Mutating a minibinder against Lsr2

The target is the nucleoid-associated protein Lsr2 from Gordonia: MATKKIVRFVDDLDGSELDEAVTVVFGLNGKQYEFDTSPAHAKEFAQSLQKYLAVSRVANGSGNERPSKRAHPRTQAIRAWARENGYEISNRGRISSEIVAAFEAAV

The starting minibinder is: SMNFWAARNMRDPDDPNYLILLVIVVDGDLVEDGRPKMVVLERRVPADDPDAFERIADQFIDRMRREGISEDLIDEVAEALDFHLRQMKRALQ

Predicted complex (target, then binder):
Amino acid sequence: MATKKIVRFVDDLDGSELDEAVTVVFGLNGKQYEFDTSPAHAKEFAQSLQKYLAVSRVANGSGNERPSKRAHPRTQAIRAWARENGYEISNRGRISSEIVAAFEAAV
Amino acid sequence: SMNFWAARNMRDPDDPNYLILLVIVVDGDLVEDGRPKMVVLERRVPADDPDAFERIADQFIDRMRREGISEDLIDEVAEALDFHLRQMKRALQ
Repeated sequence: MATKKIVRFVDDLDGSELDEAVTVVFGLNGKQYEFDTSPAHAKEFAQSLQKYLAVSRVANGSGNERPSKRAHPRTQAIRAWARENGYEISNRGRISSEIVAAFEAAV
Repeated sequence: SMNFWAARNMRDPDDPNYLILLVIVVDGDLVEDGRPKMVVLERRVPADDPDAFERIADQFIDRMRREGISEDLIDEVAEALDFHLRQMKRALQ
């Protein structure tokens, strides 16, 4: 019998073991965070966010966003490479899978 | 201003052949009626069709741009969508 690895996930919210984990990714003021949780908790998180954000107002002094050069370094490298190699590519948005694959083959 | 987004992609509890992609985006520089602009995507995507995921992601990026969401925030969300696409493709191997 071949060795079988069983991956077990832990719910980051309460420490319980999970048979199925959902990764929630979020960004706040230019920083990215993630956690693993149950499908039920991931659904509750999203529902709570929509509920509370829908009724929230901009608080005084907290509405300013500093200018940010927070483009992901890998994404910027791919765009620079693509432009140097004759691909038509926008400065923003998703980079097509074909361009990403070409970049990865060339480096 | 507060900029926030969250993204998750999880199996549909009613049909495991589908994933439910949810993205919430809040741009604090766009204020409507005293509230920050919020754009939400909730879509079912066939779990074995990453091309459908990419089309939906591209459509959402276009929607965010039409809604005036800042380009820096769109870029962050695009990276998160790419993360979920990679997870989806890995699960198909």

The binder's first strand pairs with target residues V25 to N29 through backbone hydrogen bonds. Its other strands cover a target helix bearing A46, L49, Q50 and L53, while a binder loop holds target V58 and a binder helix reaches target R92. All structures and binding effects described here are predicted by computer rather than measured.

The first mutant changes F to Y at position 4 and D to S at position 29, and is computed to be unfavorable. Binder F4, on the first strand, lies against target F26, L28 and L49, whereas loop residue D29 has no lasting partner. The mutant cannot be placed reliably. A hydroxyl may suit that oily patch poorly, but neither mutation is tested alone. The starting design remains the running best.

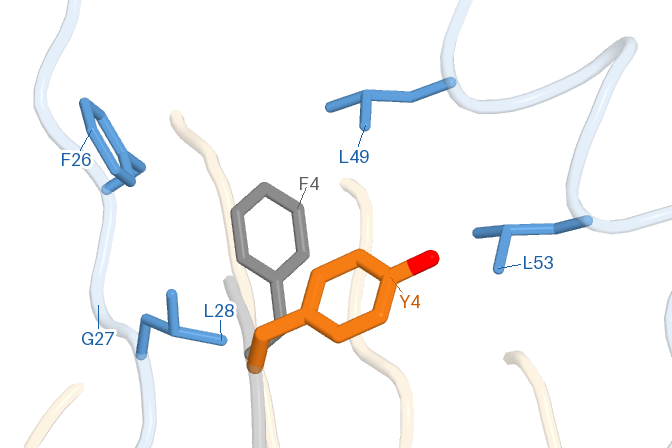
F to Y at position 4 near target F26, L28 and L49, with the old side chain gray, the new one orange and target residues blue. Each close-up shows one of several predicted models, with close polar atoms joined by dashes; the text goes by what most predictions agree on, which may be fewer bonds.

Changing H to F at position 84 is computed to be favorable, and this mutant becomes the running best. On the binder's second helix, histidine only grazes target T23 and V25. Phenylalanine settles against V25, plausibly because a nonpolar ring covers valine better. The binder also shifts, bringing its R11 against target E20.

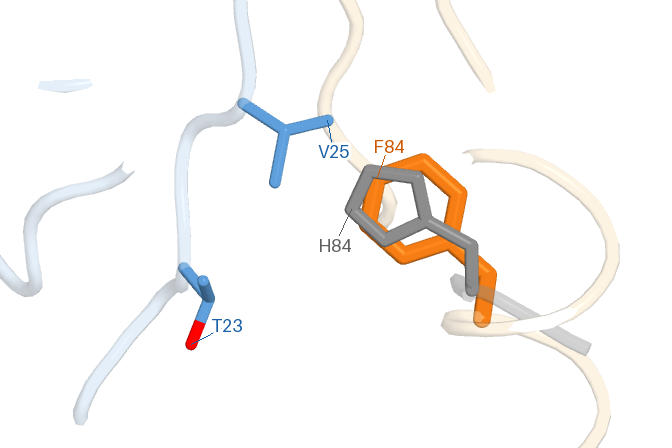
H to F at position 84, beside target T23 and V25.

Together, M to W at position 10 and F to W at position 53 are computed to be strongly unfavorable and are dropped. Binder M10, on the first strand, rests on target V22 and P39, while F53 on the first helix just brushes target R92. No dependable arrangement emerges for the mutant. Tryptophan may be too bulky at either position.

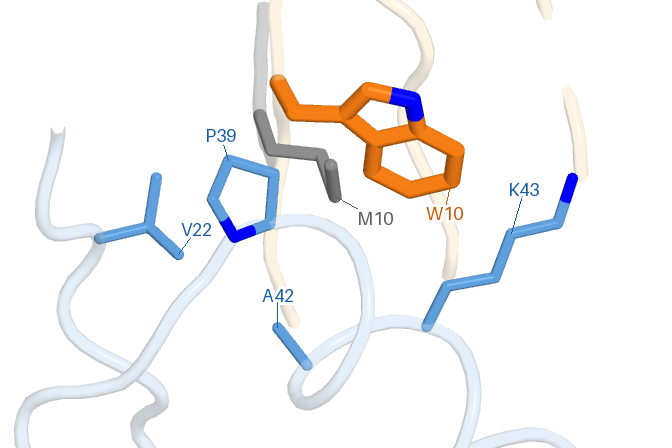
M to W at position 10, with target V22, P39, A42 and K43.

V to P at position 31 is computed to be unfavorable, so valine stays. This binder loop residue leans on target V58, and with proline the binding geometry becomes uncertain. Proline's restricted backbone could distort the loop, which also hydrogen bonds to V58 through binder G34.

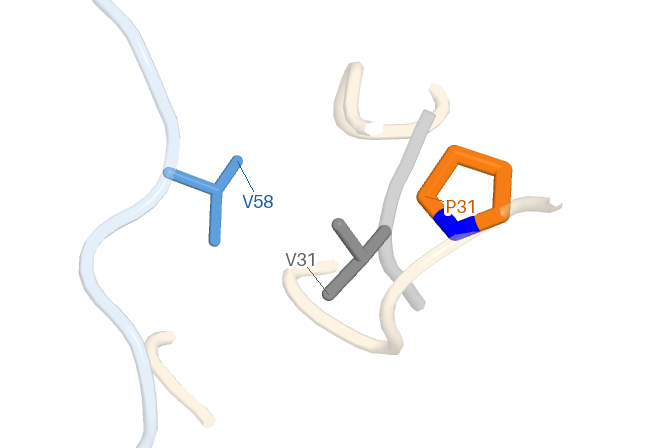
V to P at position 31, next to target V58.

Replacing D with E at position 58 is computed to be neutral and is not kept. The aspartate, on the binder's first helix, forms a salt bridge with target R92 that the longer glutamate fails to maintain. Binder N3 meanwhile gains a hydrogen bond to target N29, so the bridge may be either dispensable or compensated for.

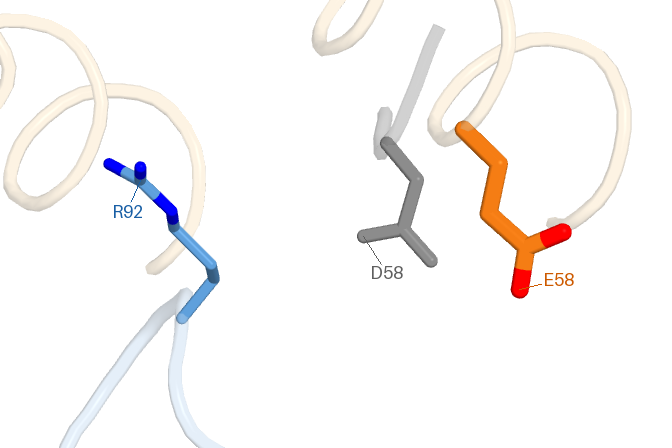
D to E at position 58, with target R92.

F to L at position 4 is computed to be favorable and joins the running best. Phenylalanine touches target F26, L28 and L49, whereas leucine touches L28 and L53. The binder repositions, and its N3 gains a hydrogen bond to target N29. A smaller side chain that is still nonpolar may let the paired strands sit together more comfortably.

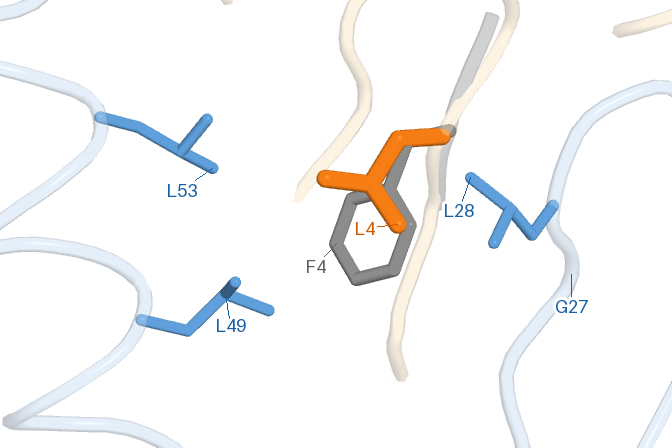
F to L at position 4 near target L28, L49 and L53, with the old binder overlaid on the new pose.

For A to V at position 6, the computed effect is negligible, and alanine is retained. On the first strand, alanine hardly reaches target V25, F26, F45 and L49. Valine fits against the last three, and binder L4 picks up target L49. More hydrophobic contact does not automatically improve predicted binding.

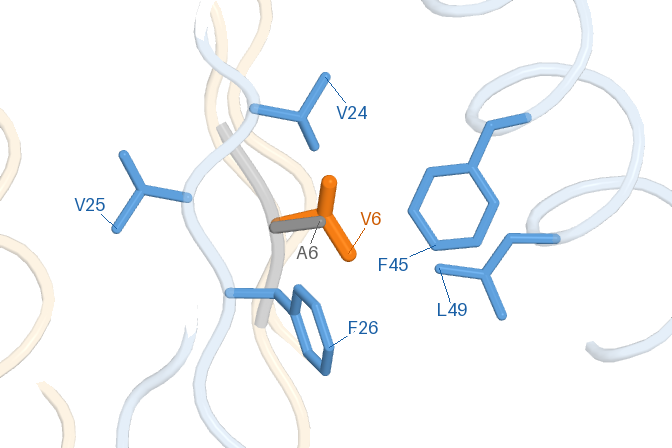
A to V at position 6 near target F26, F45 and L49, with the old binder overlaid on the new pose.

The mutation of L to K at position 22 is computed to be favorable and is carried forward. Leucine, on the second strand, rests on target A46. Lysine preserves that contact and adds a hydrogen bond to target Q50, so its hydrocarbon stem and polar tip seem to suit this mixed surface. Binder M38 and V40 also gain contact with target A54 and Q50 respectively, although binder R35 loses some of its hold on A54 and V55.

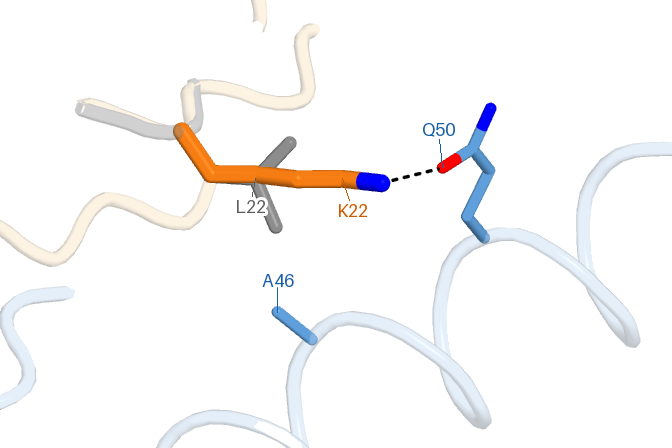
L to K at position 22 beside target A46 and Q50, with the old binder overlaid on the new pose.

R to F at position 8 is computed to make no real difference and is set aside. Arginine, on the first strand, contacts target V24, and phenylalanine extends this to V22 and A42. Changes elsewhere may cancel any benefit: binder I24 leaves target L49, and binder R65 approaches the similarly charged target R79.

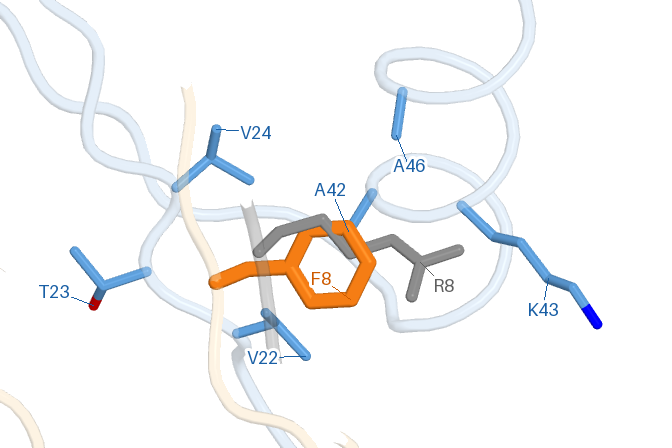
R to F at position 8, with target V22, V24 and A42.

Tried again with K22 present, A to V at position 6 is still computed to be neutral, and alanine stays. Valine again turns glancing contacts with target F26, F45 and L49 into closer ones. Binder L4 gains target L49 as binder I24 loses it.

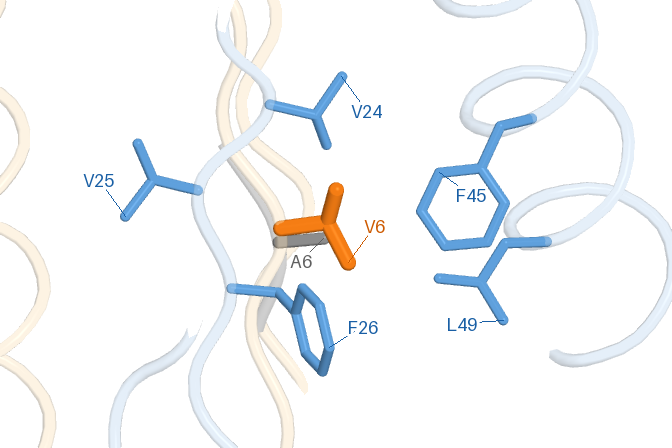
A to V at position 6, among target F26, F45 and L49.

Combining A to Y at position 6 with I to S at position 24 is computed to be strongly unfavorable, and both are discarded. The mutant has no trustworthy placement. Tyrosine may overfill a space that accepts alanine or valine, while serine removes the nonpolar bulk that binder I24, on the second strand, sets against target A46, L49 and Q50. Either could be responsible.

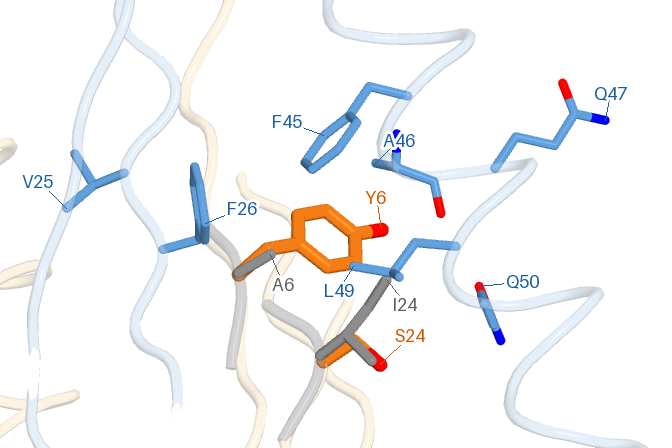
A to Y at position 6 and I to S at position 24 near target F26, F45, A46, L49 and Q50, with the mutant overlaid on the earlier pose.

E to Q at position 54 is computed to be neutral, leaving the running best unchanged. This first-helix glutamate only skims target R94, and glutamine finds no steady partner, so the charge appears to matter little here.

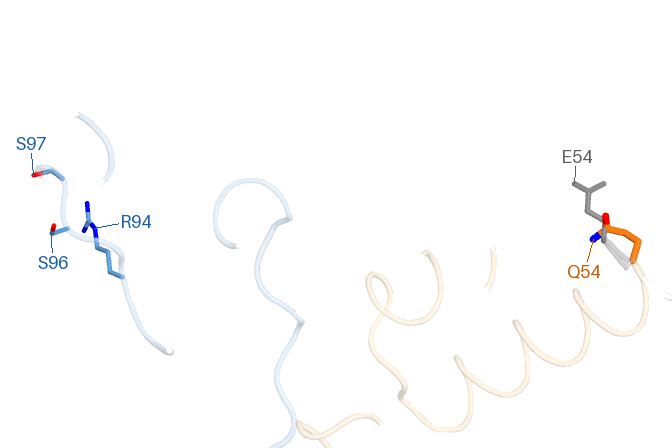
E to Q at position 54, near target R94, S96 and S97.

A mutant with N to L at position 9 and R to G at position 43 is computed to be favorable, and both mutations are kept. Binder position 9, on the first strand, scarcely meets target V22 before or after, and position 43, on the third, has no stable contact in either form. Elsewhere, binder R8 moves from target V24 to V22 and A42, binder M38 gains target Q50, and binder L4 and I24 lose target L53 and L49 respectively. These contacts do not clearly explain the gain, and neither mutation can be credited alone.

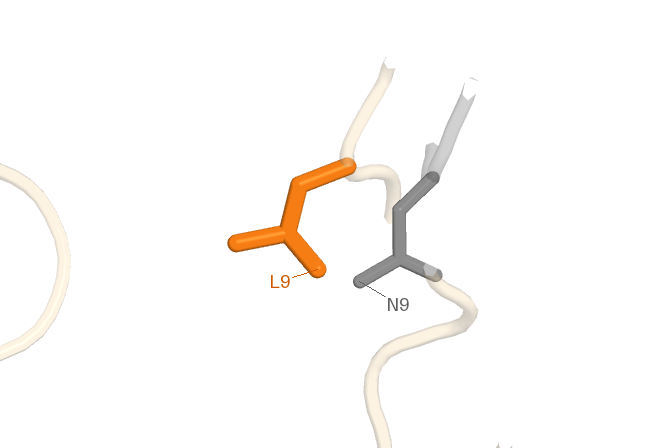
N to L at position 9, with no target residue near enough to draw.

Pairing K to R at position 22 with I to K at position 61 is computed to be unfavorable, so neither is adopted. Arginine keeps the hydrogen bond to target Q50 but gives up A46. On the first helix, binder I61 lies against target R92, while lysine makes no lasting contact, perhaps because the positive charges repel. Binder M38, V40 and E54 also lose contacts, and a new salt bridge from binder D27 to target R66 apparently does not compensate. The two mutations' effects cannot be separated.

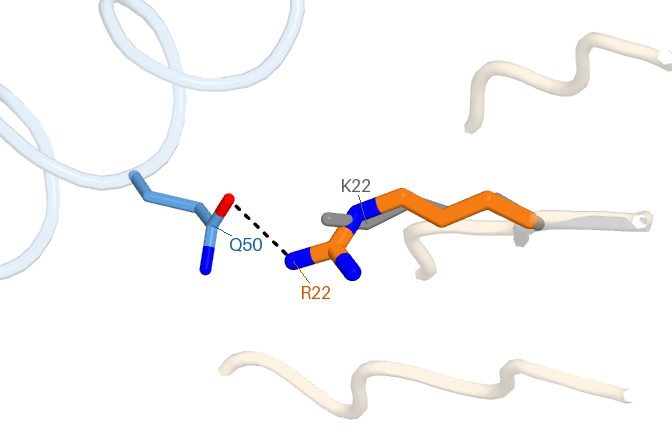
K to R at position 22 beside target Q50, with the old binder overlaid on the new pose.

The computed effect of D to E at position 51 is neutral, and aspartate remains. Neither side chain engages the target from this first-helix position. Binder E54 and I61 lose their contacts with target R92, and binder D75 its packing against target R94, which suggests that these interactions contribute little.

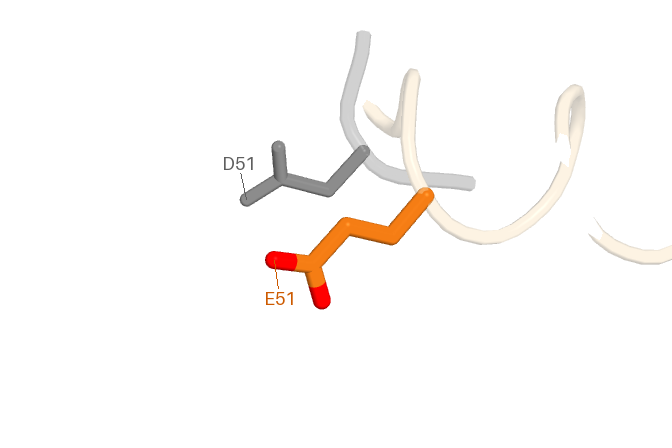
D to E at position 51, with no target residue close enough to show.

R to P at position 65 is computed to leave binding about the same and is not retained. Arginine, on the first helix, hydrogen bonds to the backbone of target N91 and G93 but sits near the positive target R79. Proline makes no steady contact, and the binder shifts, shedding contacts with target A54, R92 and R94. Relief of repulsion may balance those losses.

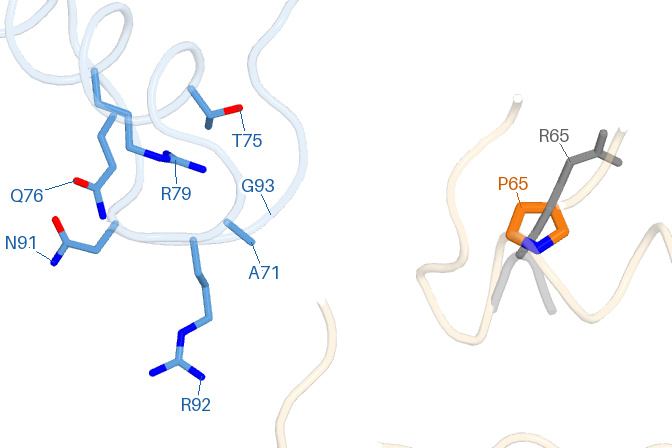
R to P at position 65, with target R79, N91, R92 and G93.

The best design combines F to L at position 4, N to L at position 9, L to K at position 22, R to G at position 43 and H to F at position 84. It is computed to be far more favorable than the start, and its interface is predicted with confidence.

Its sequence is: SMNLWAARLMRDPDDPNYLILKVIVVDGDLVEDGRPKMVVLEGRVPADDPDAFERIADQFIDRMRREGISEDLIDEVAEALDFFLRQMKRALQ

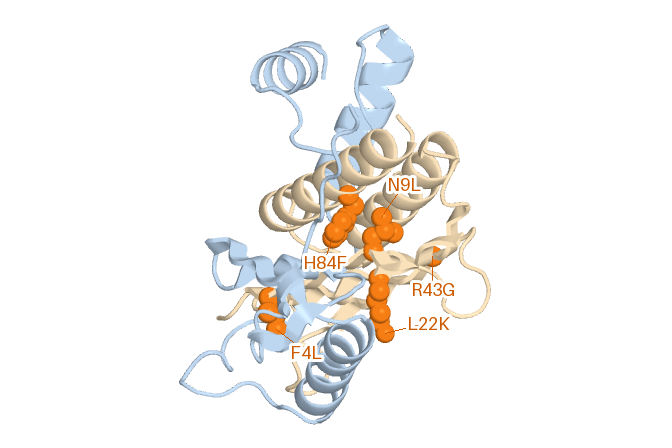
The whole final complex, with the target pale blue, the binder pale orange and side chains that differ from the start as orange spheres.

Against this target, the predictions favor a binder strand whose N3, W5 and A7 pair with the backbone of target N29, G27 and V25. Along it they favor moderate nonpolar side chains: leucine at position 4, alanine or valine at 6, and methionine retained at 10. Phenylalanine at binder position 84 covers target V25. Facing the target helix, lysine at 22 supplies both packing and a hydrogen bond, supported by nonpolar binder residues I24, M38 and V40. Leucine at 9 and glycine at 43 are supported only as a pair.

The predictions argue for valine rather than proline at binder position 31. Less certainly, because the evidence comes from double mutants, they discourage tyrosine at 4 or 6, tryptophan at 10 or 53, serine at 24, and arginine at 22 with lysine at 61. Contacts with target R92 and R94 can be lost with little computed effect, so the paired strand and the packing around it appear to deserve priority.